The target is bacterial riboflavin synthase, the enzyme that completes the synthesis of vitamin B2. The site combines strands, loops and short helical stretches, with hydrophobic side chains lying among charged ones, and the binder is a 115-residue nanobody. All structures and binding effects described here come from computation, and none has been measured in a laboratory.

Target sequence: MFTGIVEELGFLKARNPAYLHIGAKLVLESLKVGDSIAVNGVCLTVTSFDSSSFHADIMPETLRLSNLGKLSSDSPLNLERALTLNSRMGGHLVQGHVDGTARLVSSVPDGSARLLTFETDQDLTRYMVHKGFVAVNGVSLTITDLQAKRFSISLVNLSGKSTNLGLLKPGDTVNIETDIIGKYVEKLCRTERGISPEFLAENGF

Starting nanobody: QVQLVESGGALVQPGGSLRLSCAASGFTIDAYYARWYRQAPGKEREWVAGMFVKQDLESYEDSVKGRFTISRDDARNTVYLQMNSLKPEDTAVYYCNVDGFDDYWGQGTQVTVSS

Predicted structure:
């Protein structure tokens, strides 16, 4: 479990179908094999590490469903260590289970921030609400505008300087995890539509 | 008015050293990802070294690790590439790249390593 507050940027050193090799600094402190690290919001298990890098196993489906399968060997990566019992919840509850991807369609200045607009499948935006949370490359952000296939966020100066969101260009792909609360609410709303007044009338009620 | 200007490329003998400079004007590099690329004749441009300037986190292509060092001087708004133990294989045009919300490239500086 994670918060969507990125601790550092790492670098992709190498990728193959079975593992990622990632350069890092802060997240290596007190690291143990078997620990979880979110990499662009994807929860991965550490299999080995040294003083400057770690390896993590990756499933083929994760490579296909996330941007991790498309990144070059110099790509900056958002890194966050898994929560401990003493952790503060600075963002929202992030599982590290990416639901899909989105593409940046515009980035425009808005005062000291930037307004980023993403295009994605309607399958993802149905779990979103105006002023709700979304994790974008593992960064907890508030949705400022929402349409059927698009959503917008305001990227404040600190997040732009400390995450790979400040490096995004139109056409770039990001990982999306919708808020788990939104998923449960959508599931419950569909379940309640299963019994209608018409169904009850047709069956003698 | 935004500009990156590389300098310091030269002809040098194998085993020699050079320091390349990349001076930025029209913006401040402190929030950006600075990179060096190189392109040998007839080859594709390849990444050499990178630095996320805010974090002082550096990364290097394997063939230059231990020989090349990327660094910065915030007062001069400049990124450097210190190249030691140069080999003929390091002969290329070297390009500076500074990446942020916008992506900036220099014009390149020629490095030639030959006896």

Residues are numbered sequentially along each chain, not by an antibody scheme. Each mutant is made from the incumbent, the best design so far, and compared with it.

Problem. In the nanobody's CDR3, Phe101 rests against target Arg114, Leu155 and Gly166 and shares a backbone hydrogen bond with that glycine, while Asp102 grazes target Lys169. What does F101L/D102Y do?

Solution. The pair is predicted to destabilize the complex severely, and the starting design stays. The mutant cannot be placed reliably on the target, so there are no new contacts to interpret, and neither replacement can be singled out.

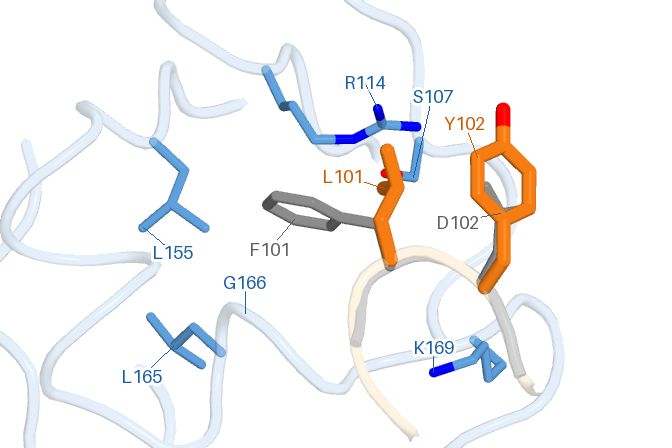
F101L/D102Y overlaid on the incumbent's pose near target Arg114, Leu155 and Lys169, with old side chains gray, new ones orange and target residues blue. These views use one predicted model apiece and draw its polar contacts as dashes; only those that persist from model to model count as bonds in the text.

Problem. F101P changes only the ring that meets target Arg114, Leu155 and Gly166. How does proline compare?

Solution. Predicted binding is weaker. Pro101 only brushes target Gly166 and Lys169, and the backbone hydrogen bond is gone. Proline has neither phenylalanine's reach nor an amide hydrogen to donate, which probably accounts for the loss.

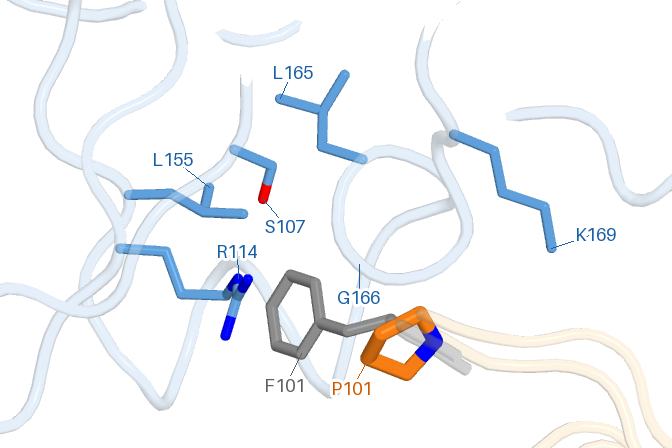
F101P beside target Arg114, Leu155, Gly166 and Lys169.

Problem. Asp103 in CDR3 has only glancing contact with target Lys169. What follows when D103Q removes its charge?

Solution. The replacement is predicted to be harmless but brings no gain, so it is not kept. Gln103 skims the same lysine, suggesting that this position contributes little in the present arrangement.

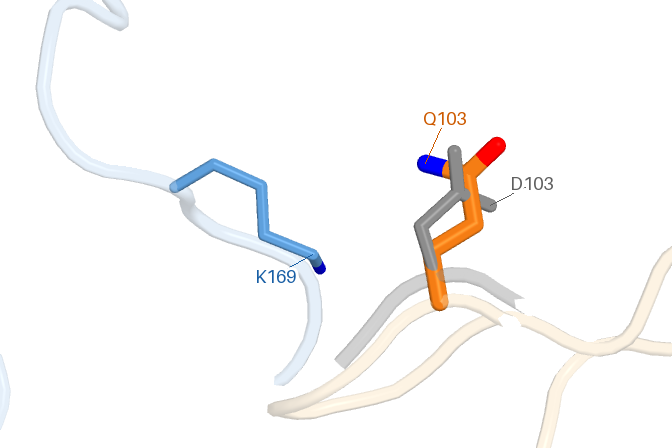
D103Q next to target Lys169.

Problem. Gly100 in CDR3 hydrogen-bonds through its backbone to target Lys169. What happens when G100L gives it a side chain?

Solution. This mutant is a better predicted binder and becomes the incumbent. Leu100 lies against target Gly160, Lys161 and Gly166. Elsewhere, binder Arg35 gains a hydrogen bond to the backbone of target Asp74, and binder Trp47 and Phe101 reach target Ser73 and Gly160, respectively. The target's glycines leave its backbone accessible and its lysine offers a hydrocarbon stem, a surface that leucine plausibly covers well.

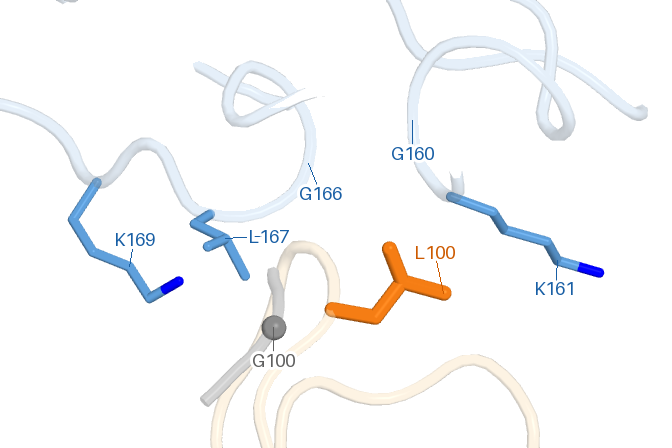
G100L with target Gly160, Lys161, Gly166 and Lys169.

Problem. Asp99 in CDR3 touches target Leu167 and forms a salt bridge with target Lys169. How does the charge reversal D99R fare?

Solution. It scores far below the incumbent. Arg99 hydrogen-bonds to the backbone of target Leu167 and Leu168, but puts a positive charge beside Lys169. Binder Asp103 takes over the salt bridge, while binder Arg35 and Phe101 lose hydrogen bonds to target Asp74 and Lys169, respectively. In this background, repulsion and the lost bonds may outweigh the gains.

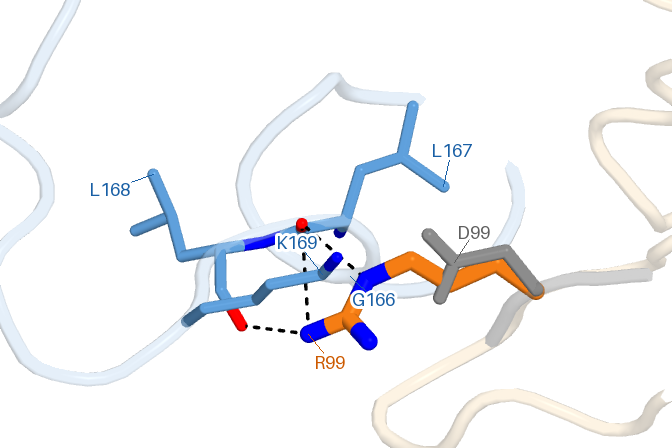
D99R alongside target Leu167, Leu168 and Lys169.

Problem. Phe52 in CDR2 contacts target Leu9 and Ser162, and binder Asp99 still pairs with target Lys169. What is the effect of F52L/D99R?

Solution. Together they are predicted to stabilize the complex, and both are carried forward. Leu52 nestles among target Leu9, Gly10, Phe11 and Pro76, and Arg99 makes the same contacts as in the previous mutant. Binder Tyr32, Ser59 and Phe101 gain contacts with target Lys161, Ser73 and Leu116, respectively, although binder Arg35 and Tyr37 lose hydrogen bonds to Asp74.

Since D99R alone is predicted to be very harmful, F52L makes the difference, perhaps because a smaller, branched side chain seats better on this hydrophobic patch. Whether Arg99 is useful alongside Leu52 remains open, as F52L is not tried alone.

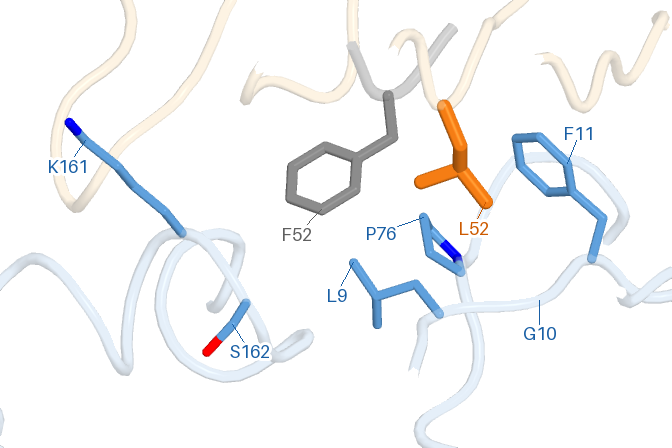
F52L among target Leu9, Gly10, Phe11 and Pro76.

Problem. Binder Asp102 now has a salt bridge with target Arg114. What comes of exchanging its charge for a ring in D102F?

Solution. The mutant is a poorer predicted binder. Phe102 leans on Arg114, but the salt bridge disappears, as do the contacts of binder Tyr32 with target Lys161 and binder Phe101 with target Leu116. An opposite charge seems to suit this arginine better than a ring does.

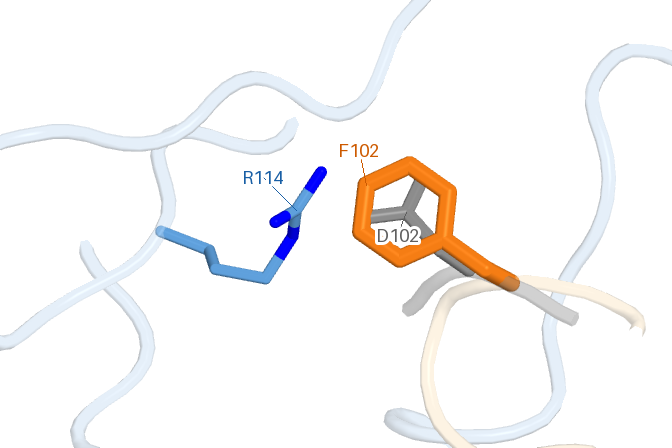
D102F beside target Arg114.

Problem. Asp56 in CDR2 sits just within reach of target Lys25. Does lengthening it with D56E matter?

Solution. Predicted binding is essentially unchanged, and Asp56 stays. Glu56 has no lasting contact with the target, so a longer acid near a lysine does not guarantee a salt bridge.

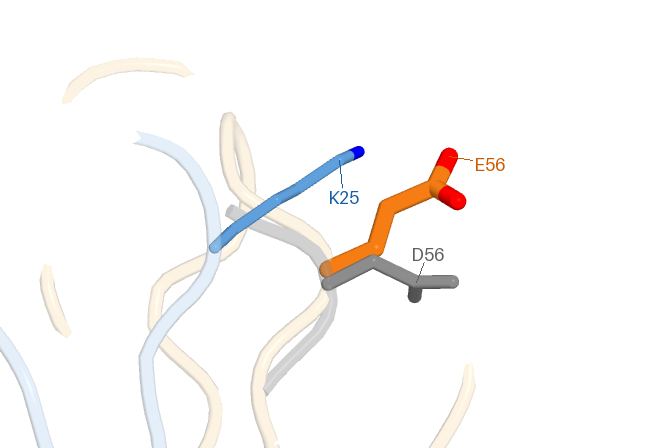
D56E near target Lys25.

Problem. Leu57 in CDR2 lies against target Phe11 and Ala24, and binder Asp103 pairs with target Lys169. Where does L57Q/D103Y rank?

Solution. It scores far below the incumbent. Gln57 retains Phe11 but loses Ala24, and Tyr103 finds no steady partner. Both a more polar residue on a hydrophobic patch and a broken salt bridge could contribute. The harmless D103Q does not settle the matter, because Asp103 has no salt bridge in that earlier background.

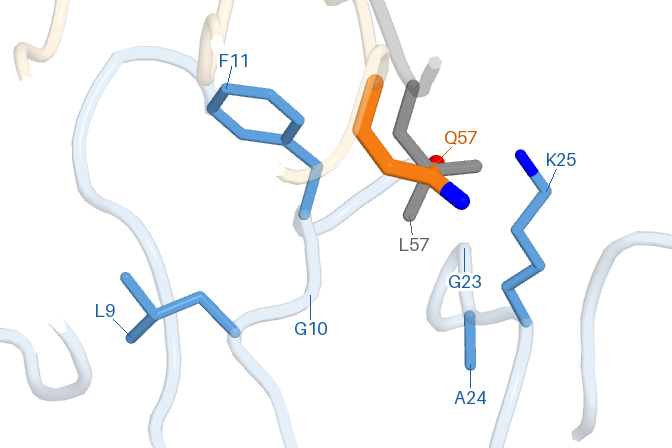
L57Q with target Phe11, Gly23, Ala24 and Lys25.

Problem. Binder Leu100 currently touches target Asn157, Gly160 and Lys161. What does the small, polar replacement L100S do?

Solution. Predicted binding is much weaker. Ser100 gives up those contacts and merely grazes target Gly166 and Leu167. Taken with the earlier comparison against glycine, this suggests that the position needs enough nonpolar bulk to reach the target's helical surface.

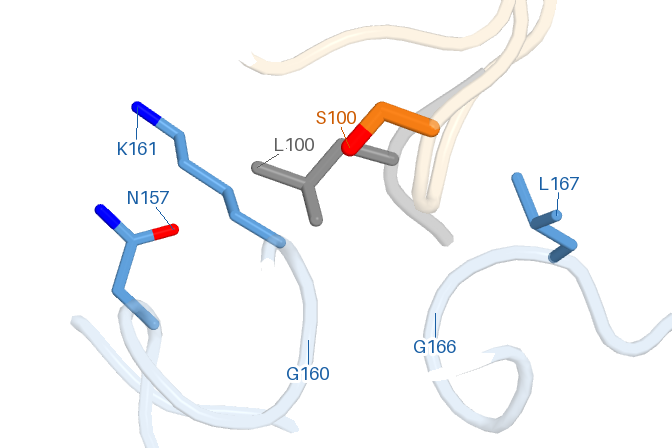
L100S facing target Asn157, Gly160, Lys161 and Gly166.

Problem. Tyr33 in CDR1 contacts target Phe11, Asp74, Pro76 and Leu167 and hydrogen-bonds to the Asp74 backbone. How does Y33R affect the complex?

Solution. It is predicted to be very harmful. No dependable pose emerges, so any explanation rests on the old contacts. Arginine could in principle pair with the aspartate, but most of the surroundings are hydrophobic and probably favor a ring over a flexible, charged chain.

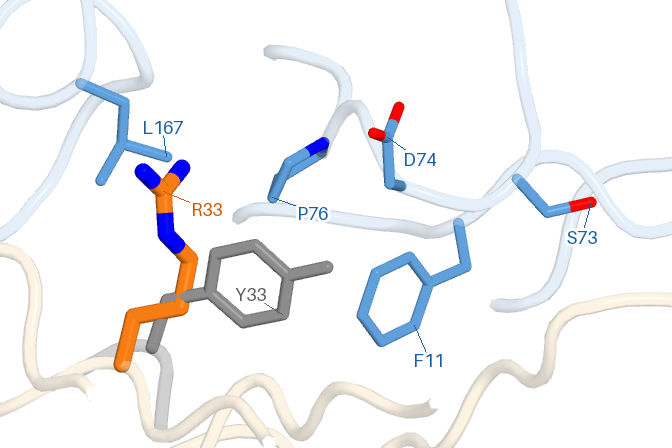
Y33R overlaid on the incumbent's pose, with target Phe11, Asp74, Pro76 and Leu167.

Problem. Ser59 in CDR2 touches target Phe11 and hydrogen-bonds to the backbone of target Ser73. What is expected of S59H?

Solution. It is predicted to destabilize the complex. His59 preserves both interactions, so the local contacts do not explain the result. The larger ring may shift the nanobody: some contacts appear elsewhere, but binder Leu52 loses target Gly10 and binder Phe101 loses target Leu116.

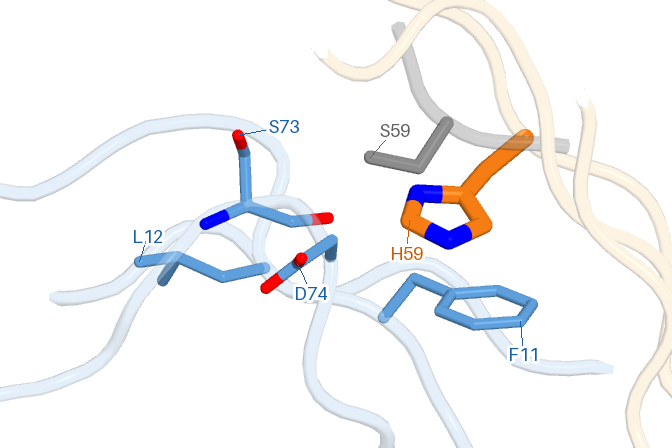
S59H next to target Phe11, Ser73 and Asp74.

Problem. Binder Tyr33 sits on target Phe11, Asp74, Pro76 and Leu167, while binder Phe101 meets target Arg114, Leu116, Leu155, Gly160 and Gly166. What happens when Y33I/F101W shrinks one and enlarges the other?

Solution. The result is a poorer predicted binder. Ile33 keeps the hydrophobic partners but loses Asp74 and its hydrogen bond. Trp101 keeps the backbone bond to Gly166 and most of the packing, but not Leu116. Either loss could matter, and this mutant cannot separate them.

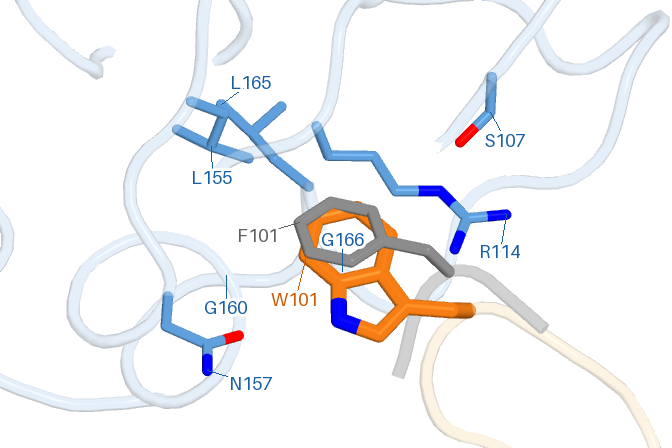
F101W among target Arg114, Leu155, Gly160 and Gly166.

Problem. The backbone of Gln55 in CDR2 hydrogen-bonds to target Lys25. What does adding a negative charge with Q55E change?

Solution. The mutant scores about level with the incumbent and is not adopted. Glu55 instead touches target Leu9 and hydrogen-bonds to its backbone, apparently an even trade.

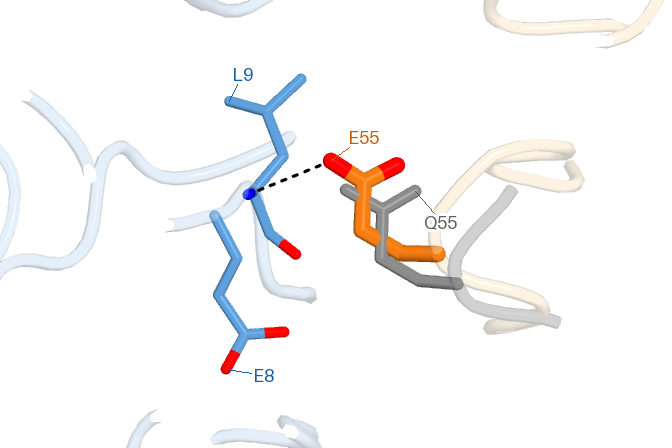
Q55E beside target Glu8 and Leu9.

Problem. Asp30 in CDR1 makes no persistent contact with the target. How does D30S compare?

Solution. The replacement is predicted to be helpful, and this mutant becomes the incumbent. Ser30 has no steady target partner either, so contacts offer no explanation. An indirect effect on loop shape or overall charge is possible.

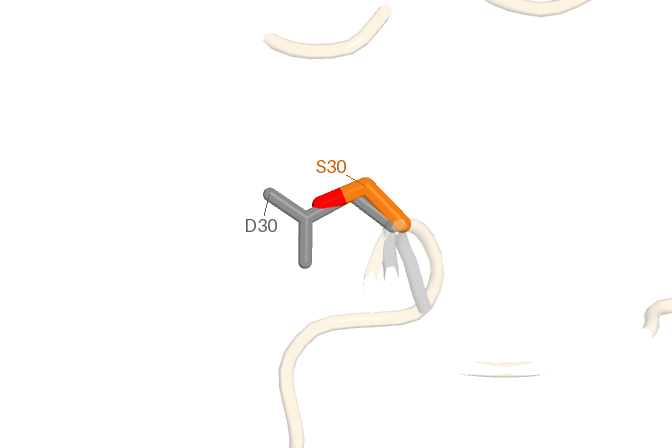
D30S, with no target residue close enough to be drawn.

Problem. Binder Leu52 contacts target Leu9, Gly10, Phe11 and Pro76, and binder Leu100 contacts target Asn157, Gly160 and Lys161. What results from L52M/L100G?

Solution. Predicted binding is far weaker, and the mutant has no trustworthy placement on the target. Removing the side chain at 100 is a plausible cause, given the other results there, but the part played by Met52 is unknown.

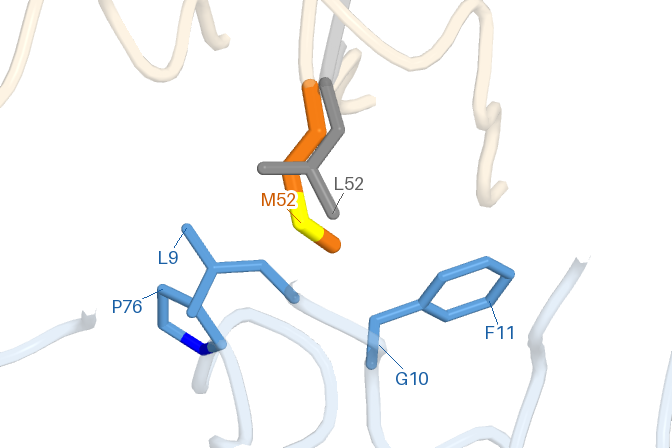
L52M with target Leu9, Gly10, Phe11 and Pro76.

Problem. Binder Tyr33 lies against target Phe11, Pro76 and Leu167 and now hydrogen-bonds to both the backbone and side chain of target Asp74. How does a different aromatic residue, Y33W, fare?

Solution. It is predicted to destabilize the complex greatly. Trp33 holds on to Pro76 and Leu167 but loses Phe11 and the hydrogen bonds, and binder Arg35 loses its salt bridge to Asp74. Aromatic character alone seems insufficient: tyrosine probably has both the size to fit and a hydroxyl positioned for Asp74.

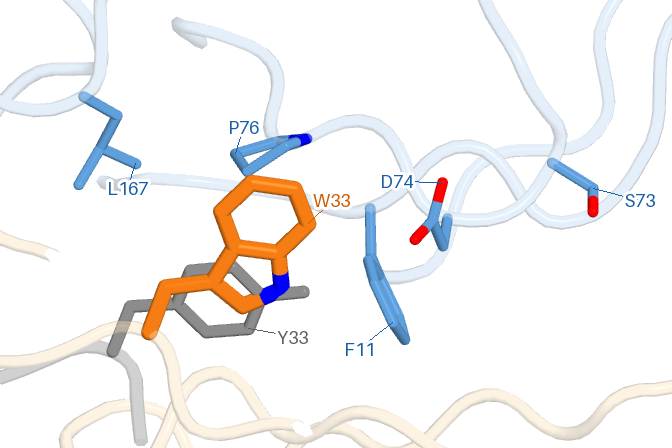
Y33W among target Phe11, Asp74, Pro76 and Leu167.

The best design overall carries D30S/F52L/D99R/G100L. It is a far better predicted binder than the starting nanobody, and its interface is modelled with confidence.

Final nanobody: QVQLVESGGALVQPGGSLRLSCAASGFTISAYYARWYRQAPGKEREWVAGMLVKQDLESYEDSVKGRFTISRDDARNTVYLQMNSLKPEDTAVYYCNVRLFDDYWGQGTQVTVSS

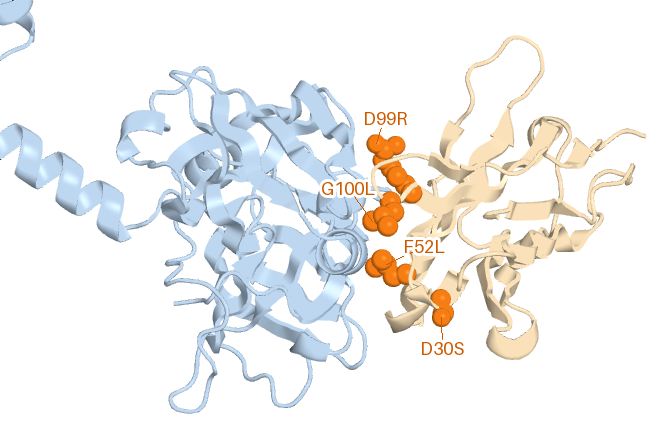
The whole final complex, with the target pale blue, the binder pale orange and the side chains of D30S/F52L/D99R/G100L as orange spheres.

Against this target, the predictions favor close hydrophobic packing bordered by polar contacts. The patch around target Phe11 and Pro76 is best served by leucine at binder position 52 and tyrosine at 33, supported by Leu57 and a small serine at 59. Binder Tyr33, Arg35 and Trp47 supply polar partners for target Asp74. In CDR3, the predictions favor leucine's bulk at 100 against target Gly160 and Lys161, and phenylalanine at 101 with its backbone bonded to target Gly166. Binder Asp102 and Asp103 complement target Arg114 and Lys169, with clearer evidence for the former.

Binder Arg99 is supported only in company with Leu52, and Ser30 is favored for no visible reason, while conservative replacements at 55 and 56 make little predicted difference. The choices to avoid, on these predictions, are arginine or tryptophan at 33, histidine at 59, a very small residue at 100, proline at 101, and phenylalanine in place of the acid at 102.